A tryptophan in a loop of the target, a resolvase/invertase-type recombinase catalytic domain-containing protein from Nocardioides, offered its broad indole ring to a nanobody (VHH) binder. All structures here were predicted, and each mutation's effect was inferred from a computed assessment of the interface, not measured.

Target sequence: MSNPRPVLLGYIRADVLKSASRIRRVQAQLASFAHREVFSLGTVYVEEGIDSGVFHSLLDELAHDDSVWGVVVPDLRHLTVVEQLLLRTRGDAAGIPLLIADHARGRLT

Starting nanobody: QVQLQESGGGLVQAGGSLRLSCVASGRSVSDLQTVWFRQAPGKERKFVAAIRREKTAYAESVKGRFTISRDNAKNTVHLQMNSLKPEDTAVYYCHSVLIGFGPTYWGKGTQVTVSS

A model of the two together, with the target as the first chain:
């Protein structure tokens, strides 16, 4: 099996976006960002706000999947300050980069 | 703000070796995740090797031949390429992102050409 692109996991809060159509648009935005950065988008975790275990499921995948080399969010409204700190400090997450999807130039020169 | 500059590319015969360097400025390489990608003419950029703190990973096509390493004193990430093959011919790019959170950075690339 060849080693394809390194993987970014996505994380979004449904209560920030408020509609299924916005969630789909944002998931496409994350996939486009990952592709431009020569990563692939893996699981996109959608936090519903009631059962807060979704972020911890993300942390668990980070600890157990060596193909994951980053987490991507649409913007910082999707993460609490505590969640940002946990990504930086948890030993099993080991300082994984947090990427914020944005419009970047696609050419190199 | 981080700037990345690759060097060490060139023309080499098959079986030979090259050592690529990605020199960072603006931040310590110990605070960066760095990934080498390569792009052959007409192809997409493809993953080669990655390093973050003590974790490394390699594409299957380069395992055992290429080694990624970090030199904190020179603020540089190296890619040692041994037993080079014509199929390794590509422009090699370094890509970095701040561990924790931050923007991504790309270098301008360095050409590696392996003749048979």
């Amino acid at each position: 099996m060849s080693n394809p692109r390194p993987v970014l996991l996505g994380y979004i809060r449904a209560d920030v976006l408020k509609s299924a159509s916005r969630i789909r648009r944002v998931q496409a935005q994350l996939a486009s960002f990952a592709h431009r950065e020569v990563f692939s988008l893996g699981t996109v975790y959608v936090e519903e706000g009631i059962d807060s275990g979704v972020f911890h499921s993300l942390l668990d995948e980070l600890a157990h999947d060596d193909s994951v080399w980053g987490v991507v969010v649409p913007d910082l409204r999707h993460l609490t300050v505590v969640e940002q700190l946990l990504l930086r400090t948890r030993g099993d997450a080991a300082g994984i980069p947090l990427l914020i999807a944005d419009h970047a130039r696609g050419r190199l020169t | 703000q981080v700037q990345l500059q690759e060097s060490g590319g060139g023309l080499v015969q098959a079986g030979g070796s090259l050592r690529l360097s990605c020199v960072a400025s603006g931040r310590s390489v110990s605070d960066l995740q760095t990934v080498w990608f390569r792009q052959a003419p007409g192809k997409e950029r493809k993953f080669v090797a990655a390093i973050r703190r003590e974790k490394t990973a390699y594409a299957e096509s380069v395992k055992g031949r290429f080694t990624i390493s970090r030199d904190n004193a020179k603020n540089t990430v190296h890619l040692q390429m041994n037993s080079l093959k014509p199929e390794d011919t590509a422009v090699y790019y370094c890509h970095s992102v701040l561990i924790g959170f931050g923007p991504t950075y790309w270098g301008k690339g360095t050409q590696v050409t392996v003749s048979s």

Numbering runs sequentially along each chain, not by an antibody scheme. The tryptophan, Trp69, was surrounded by the binder's Gln33 in CDR1 and Ala50, Arg52, Lys55 and Ala57 in CDR2. CDR3 met the target's Glu37 and the stretch from Gly95 to Leu99, while the framework covered target Pro6 and Val38. Every design mutated the parent, meaning the best nanobody so far.

Lys55 to Arg with Ala57 to Thr gave a far poorer predicted binder, with no reliable pose. Both original residues had rested on target Trp69, and the lysine had formed a salt bridge with target Asp66. Arginine kept the charge, so shape may have mattered at either position.

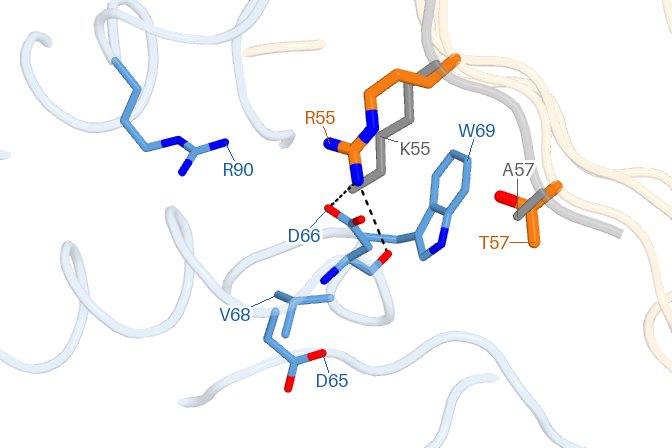
Lys55 to Arg and Ala57 to Thr near target Asp66 and Trp69, with old side chains gray, new ones orange and target residues blue. Throughout, dashed lines are the polar contacts of just the one model drawn; the description keeps to bonds found in a majority of the models.

Arg53 to Gly, His95 to Tyr and Leu98 to Phe made predicted binding much weaker, and the complex became uncertain. Only His95 had been closely engaged, hydrogen bonding to target Glu37 and lying against Phe39, where a larger tyrosine may not have fitted.

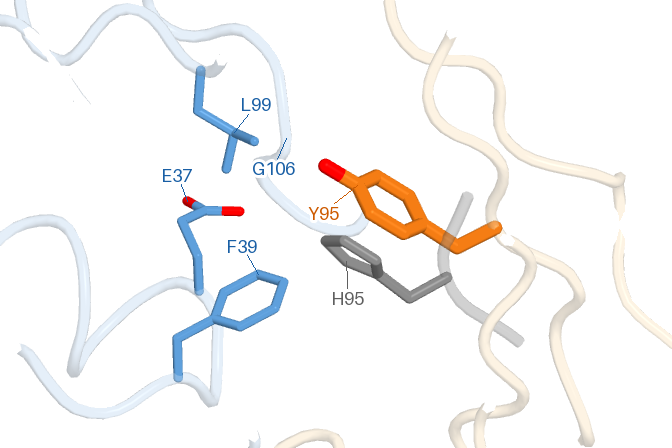
His95 to Tyr beside target Glu37 and Phe39.

A design combining Gln33 to Ile, Arg52 to Leu and Arg53 to Met underperformed badly in silico and could not be placed with confidence. Gln33 and Arg52 had hydrogen bonded to the target backbone at Trp69 and Ala94, respectively, which hydrocarbon side chains cannot do.

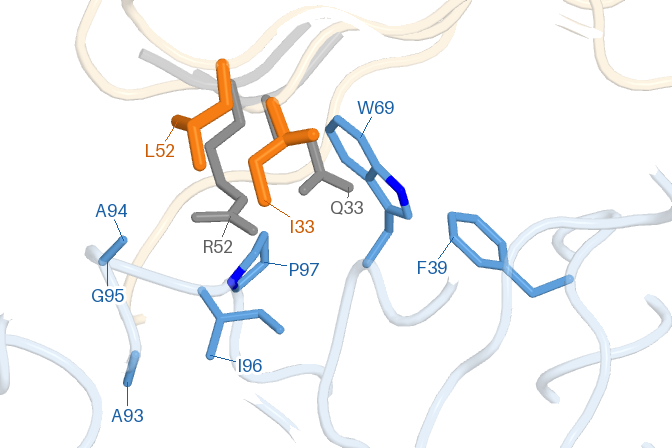
Arg52 to Leu and Gln33 to Ile, overlaid on the parent's pose, near target Trp69, Ala94 and Pro97.

With Gln33 to Tyr, Val97 to Leu and Thr104 to His, the nanobody was predicted to bind far worse, and no dependable complex emerged. All three mutations enlarged residues already touching the target around Trp69, Pro97 and Glu37, suggesting crowding.

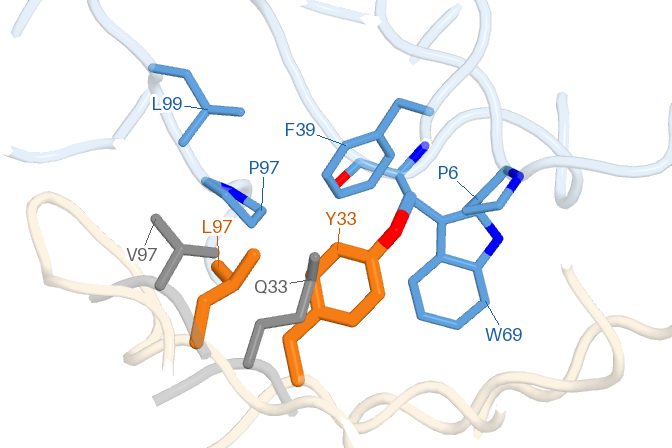
Gln33 to Tyr and Val97 to Leu near target Trp69, Pro97 and Leu99.

Predicted binding was also much weaker after His95 to Ser and Leu98 to Gly, with the pose unresolved. Serine was probably too short to reproduce the histidine's bond to target Glu37, and glycine may have loosened CDR3.

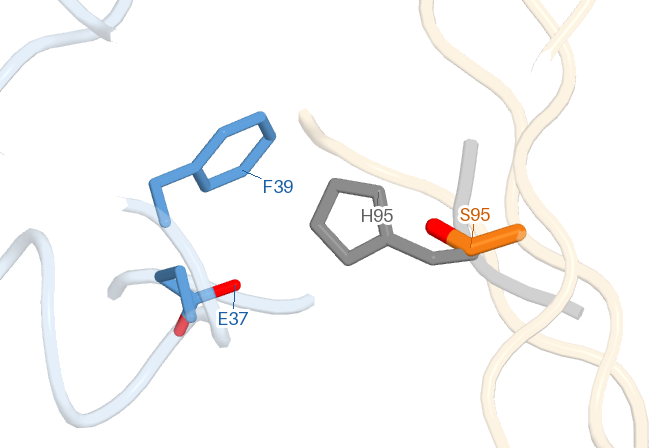
His95 to Ser beside target Glu37 and Phe39.

Gln33 to Ile with Ala57 to Met produced a better predicted binder, which became the parent. Isoleucine gave up a hydrogen bond to the target backbone but stayed against Trp69 and Pro97. Where alanine had touched only Trp69, the long, flexible methionine also reached target Arg5, Pro6 and Ser67. That wider coverage may have helped, although the binder's Arg45 also gained hydrogen bonds to target Arg5 and Arg36.

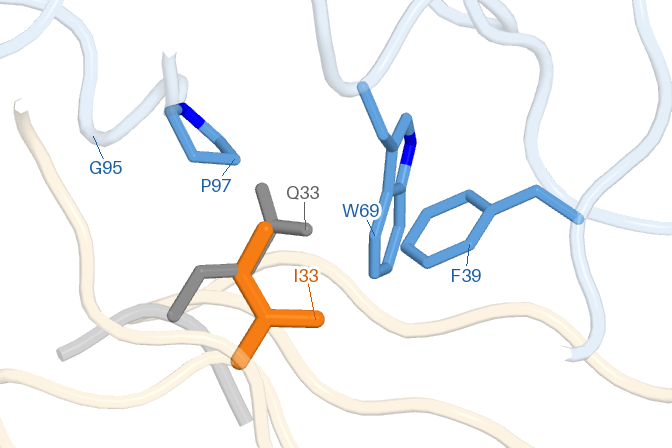
Gln33 to Ile beside target Trp69 and Pro97.

Ile99 to Thr, Phe101 to Leu and Thr104 to Ser left predicted binding about the same and were not kept. Threonine still touched target Gly95, and serine preserved the hydroxyl bonded to Glu37. Leucine stayed on target Leu98 while trading Arg88 for Leu76 and Ile100.

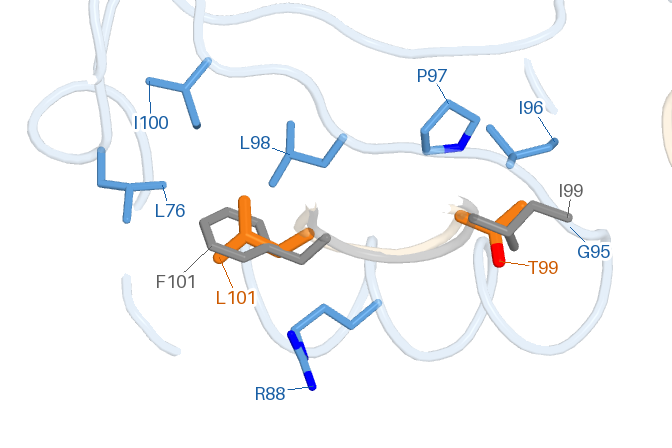
Phe101 to Leu and Ile99 to Thr near target Gly95, Leu98 and Ile100.

Arg53 to Val with Thr104 to Ala greatly underperformed in silico. In this parent, Arg53 hydrogen bonded to the backbone of target Asp92 and Ala93 and lay against Gly95, whereas valine made no lasting contact. Alanine lost the bond to target Glu37, so either mutation could have been responsible.

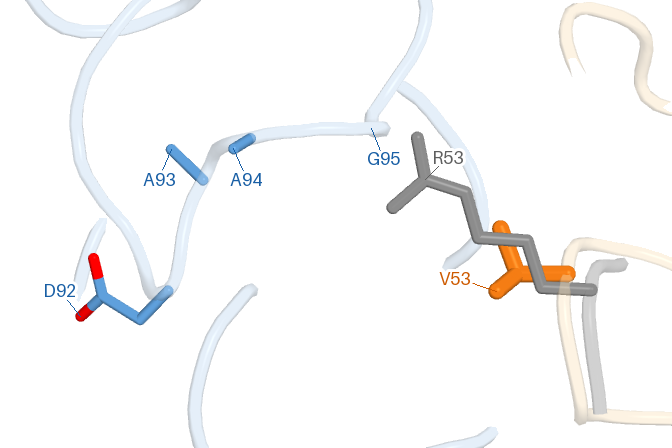
Arg53 to Val near target Asp92, Ala93 and Gly95.

Ala50 to Met and Arg52 to Gln yielded a far poorer predicted binder without a trustworthy pose. Both positions had bordered target Trp69. Methionine may have crowded the ring, and the shorter glutamine may have missed the backbone of target Ala94.

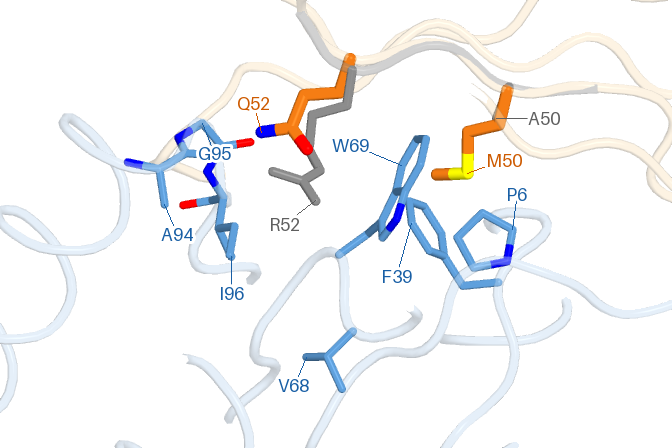
Arg52 to Gln and Ala50 to Met, overlaid on the parent's pose, near target Trp69 and Ala94.

The design carrying His95 to Asn and Phe101 to Gln was predicted to bind much worse. Asparagine lost the histidine's hydrogen bonds to the side chain and backbone of target Glu37. The polar glutamine only grazed target Arg88 and Leu98, where the phenyl ring had rested.

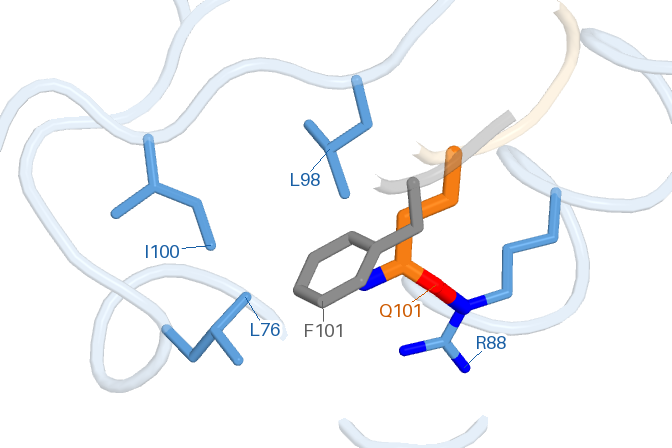
Phe101 to Gln near target Arg88 and Leu98.

Val97 to Leu with Gly102 to Ala made predicted binding far weaker. Leucine kept target Phe39 and Leu99 but lost Pro97, and alanine lost a faint contact with target Leu98. These modest changes did not readily explain so large a drop.

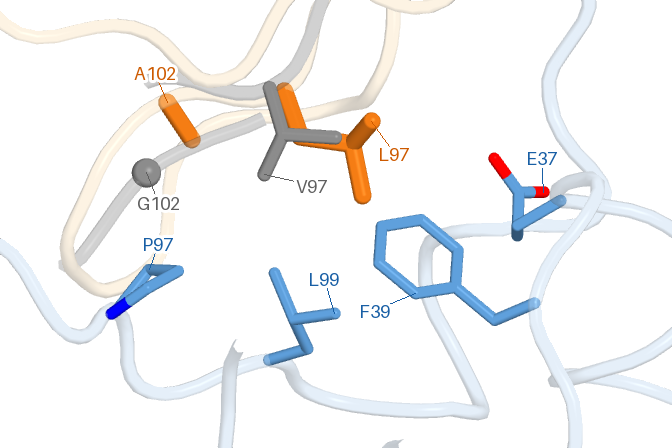
Val97 to Leu and Gly102 to Ala near target Phe39, Pro97 and Leu99.

Arg53 to Leu with Phe101 to Leu roughly matched the parent in silico and was not carried forward. Leu53 lacked the arginine's hydrogen bonds but, unlike the earlier valine, still touched target Gly95, suggesting those bonds were dispensable here. Leu101 again found nonpolar partners in target Leu98 and Ile100.

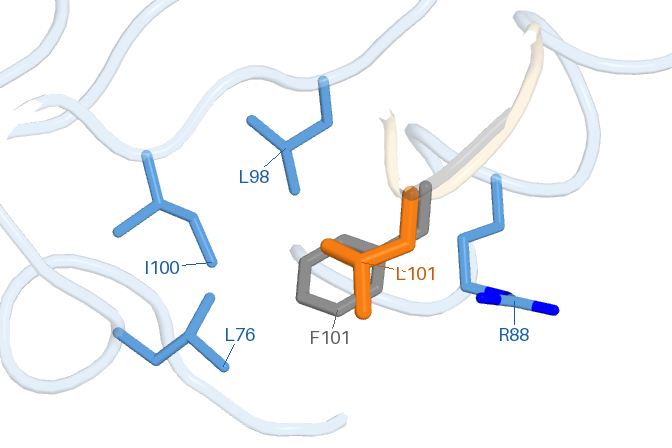
Phe101 to Leu near target Leu98 and Ile100.

Arg52 to Tyr, Val97 to Pro and Leu98 to His gave a poorer predicted binder. The pose shifted: tyrosine stayed on target Trp69 but bonded to the backbone of Gly95 instead of Ala94. The new proline lost contact with target Pro97, which the histidine now met, and the binder's Arg53 lost its hydrogen bonds.

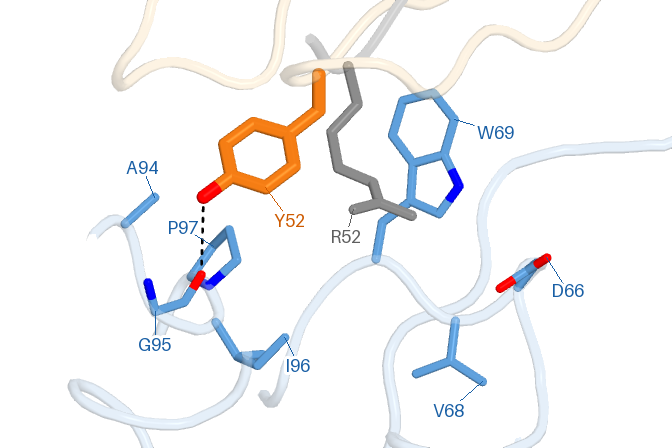
Arg52 to Tyr near target Trp69, Ala94 and Gly95.

Predicted binding was weaker with Ile99 to Glu and Pro103 to Gln. Residue 99 moved from target Gly95 to Pro97, perhaps a poor neighbour for a charge, and the binder's Arg52 lost its bond to target Ala94. Position 103 had no consistent contact before or after.

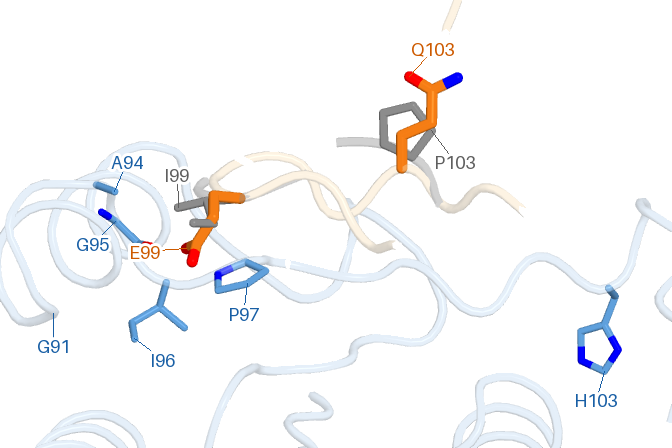
Ile99 to Glu and Pro103 to Gln, with target Gly95 and Pro97.

Together, Ile51 to Leu, Leu98 to Asp and Pro103 to Gly outperformed the parent in silico, and all were carried forward. None of these positions more than brushed the target before or after, so the benefit was probably indirect, perhaps through loop shape. The binder's Arg45 gained contacts with target His35 and Arg36, and its Ala50 reached target Pro6, although its Gly100 lost a backbone bond to target Leu98.

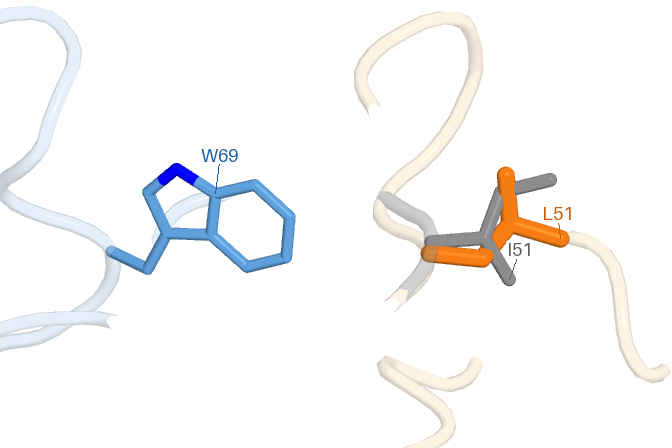
Ile51 to Leu near target Trp69.

Lys55 to Phe with Phe101 to Thr was predicted to bind better and became the parent. Phenylalanine gave up the salt bridge to target Asp66 and stayed on Trp69, where one aromatic ring plausibly suited another. Phe101 had by now only skimmed the target, as did threonine, but the two mutations were not tested separately.

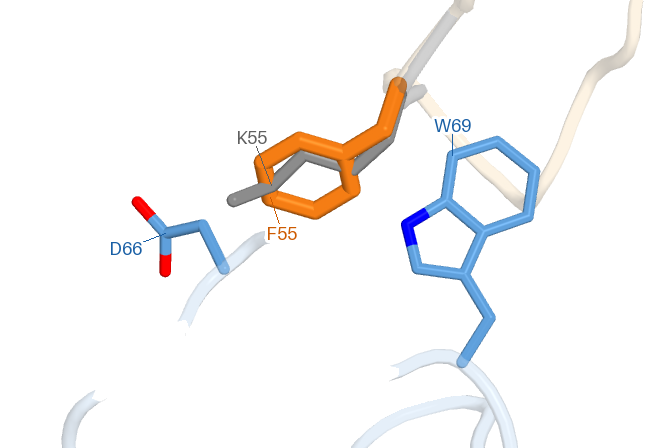
Lys55 to Phe beside target Asp66 and Trp69.

Arg53 to Gly, Ala59 to Leu and Gly102 to Pro made a much poorer predicted binder. Leucine gained packing with target Asn3, and proline with Arg88 and Ile100, but glycine abandoned target Asp92 and Gly95. That loss, or proline's constraint on the CDR3 backbone, may have outweighed the gains.

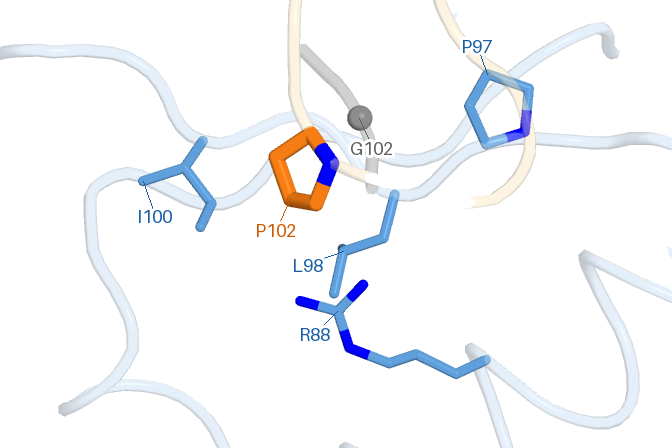
Gly102 to Pro near target Arg88 and Ile100.

His95 to Asn with Gly102 to Met underperformed severely in silico, leaving no credible pose. The histidine that held target Glu37 was again removed, and a bulky side chain replaced a glycine lying lightly along target Pro97 to Leu99.

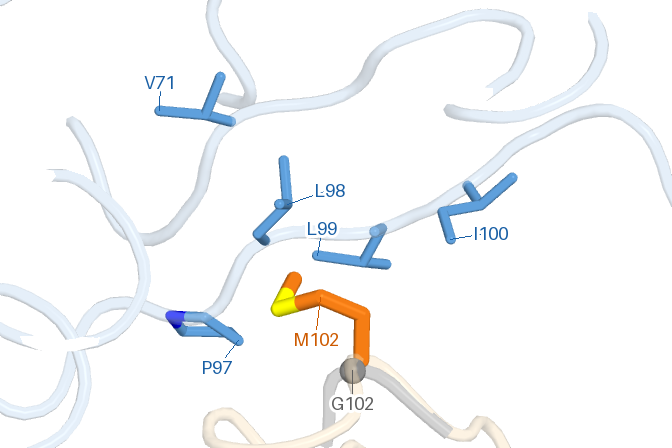
Gly102 to Met, overlaid on the parent's pose, near target Pro97, Leu98 and Leu99.

Tyr58 to His and Ala59 to Ser left predicted binding essentially unchanged, so the parent stayed. Old and new residues alike made only glancing contact with target Asn3 and Pro4.

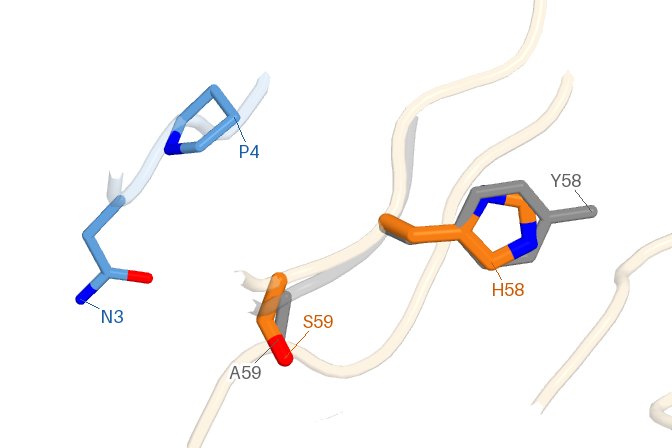
Ala59 to Ser and Tyr58 to His near target Asn3 and Pro4.

The best design overall carried Gln33 to Ile, Ile51 to Leu, Lys55 to Phe, Ala57 to Met, Leu98 to Asp, Phe101 to Thr and Pro103 to Gly. It was predicted to bind far better than the starting nanobody, with a confidently modelled interface.

Final nanobody: QVQLQESGGGLVQAGGSLRLSCVASGRSVSDLITVWFRQAPGKERKFVAALRREFTMYAESVKGRFTISRDNAKNTVHLQMNSLKPEDTAVYYCHSVDIGTGGTYWGKGTQVTVSS

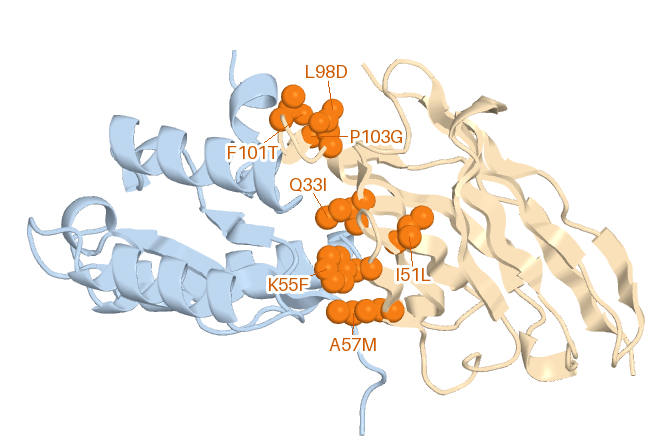
The whole final complex, with the target pale blue, the binder pale orange and side chains that differ from the start as orange spheres.

The predictions favored a largely nonpolar collar around target Trp69: isoleucine at binder position 33, a small alanine at 50, an aromatic ring at 55 and a long methionine at 57. They also favored keeping Arg52 bonded to the target backbone, His95 bonded to target Glu37, and a compact Val97 against target Phe39, Pro97 and Leu99. The binder's framework residues Phe37, Arg45, Phe47 and Trp106 completed the interface but were never varied.

Binder position 53 appeared to need enough reach to touch target Gly95, and position 104 a small hydroxyl side chain, while 58, 59 and 101 were more tolerant. The predictions argued against replacing the binder's Arg52, His95, Val97 or Gly102, or putting an acid at 99, though each of these mutations came with others, so its individual cost remained an inference.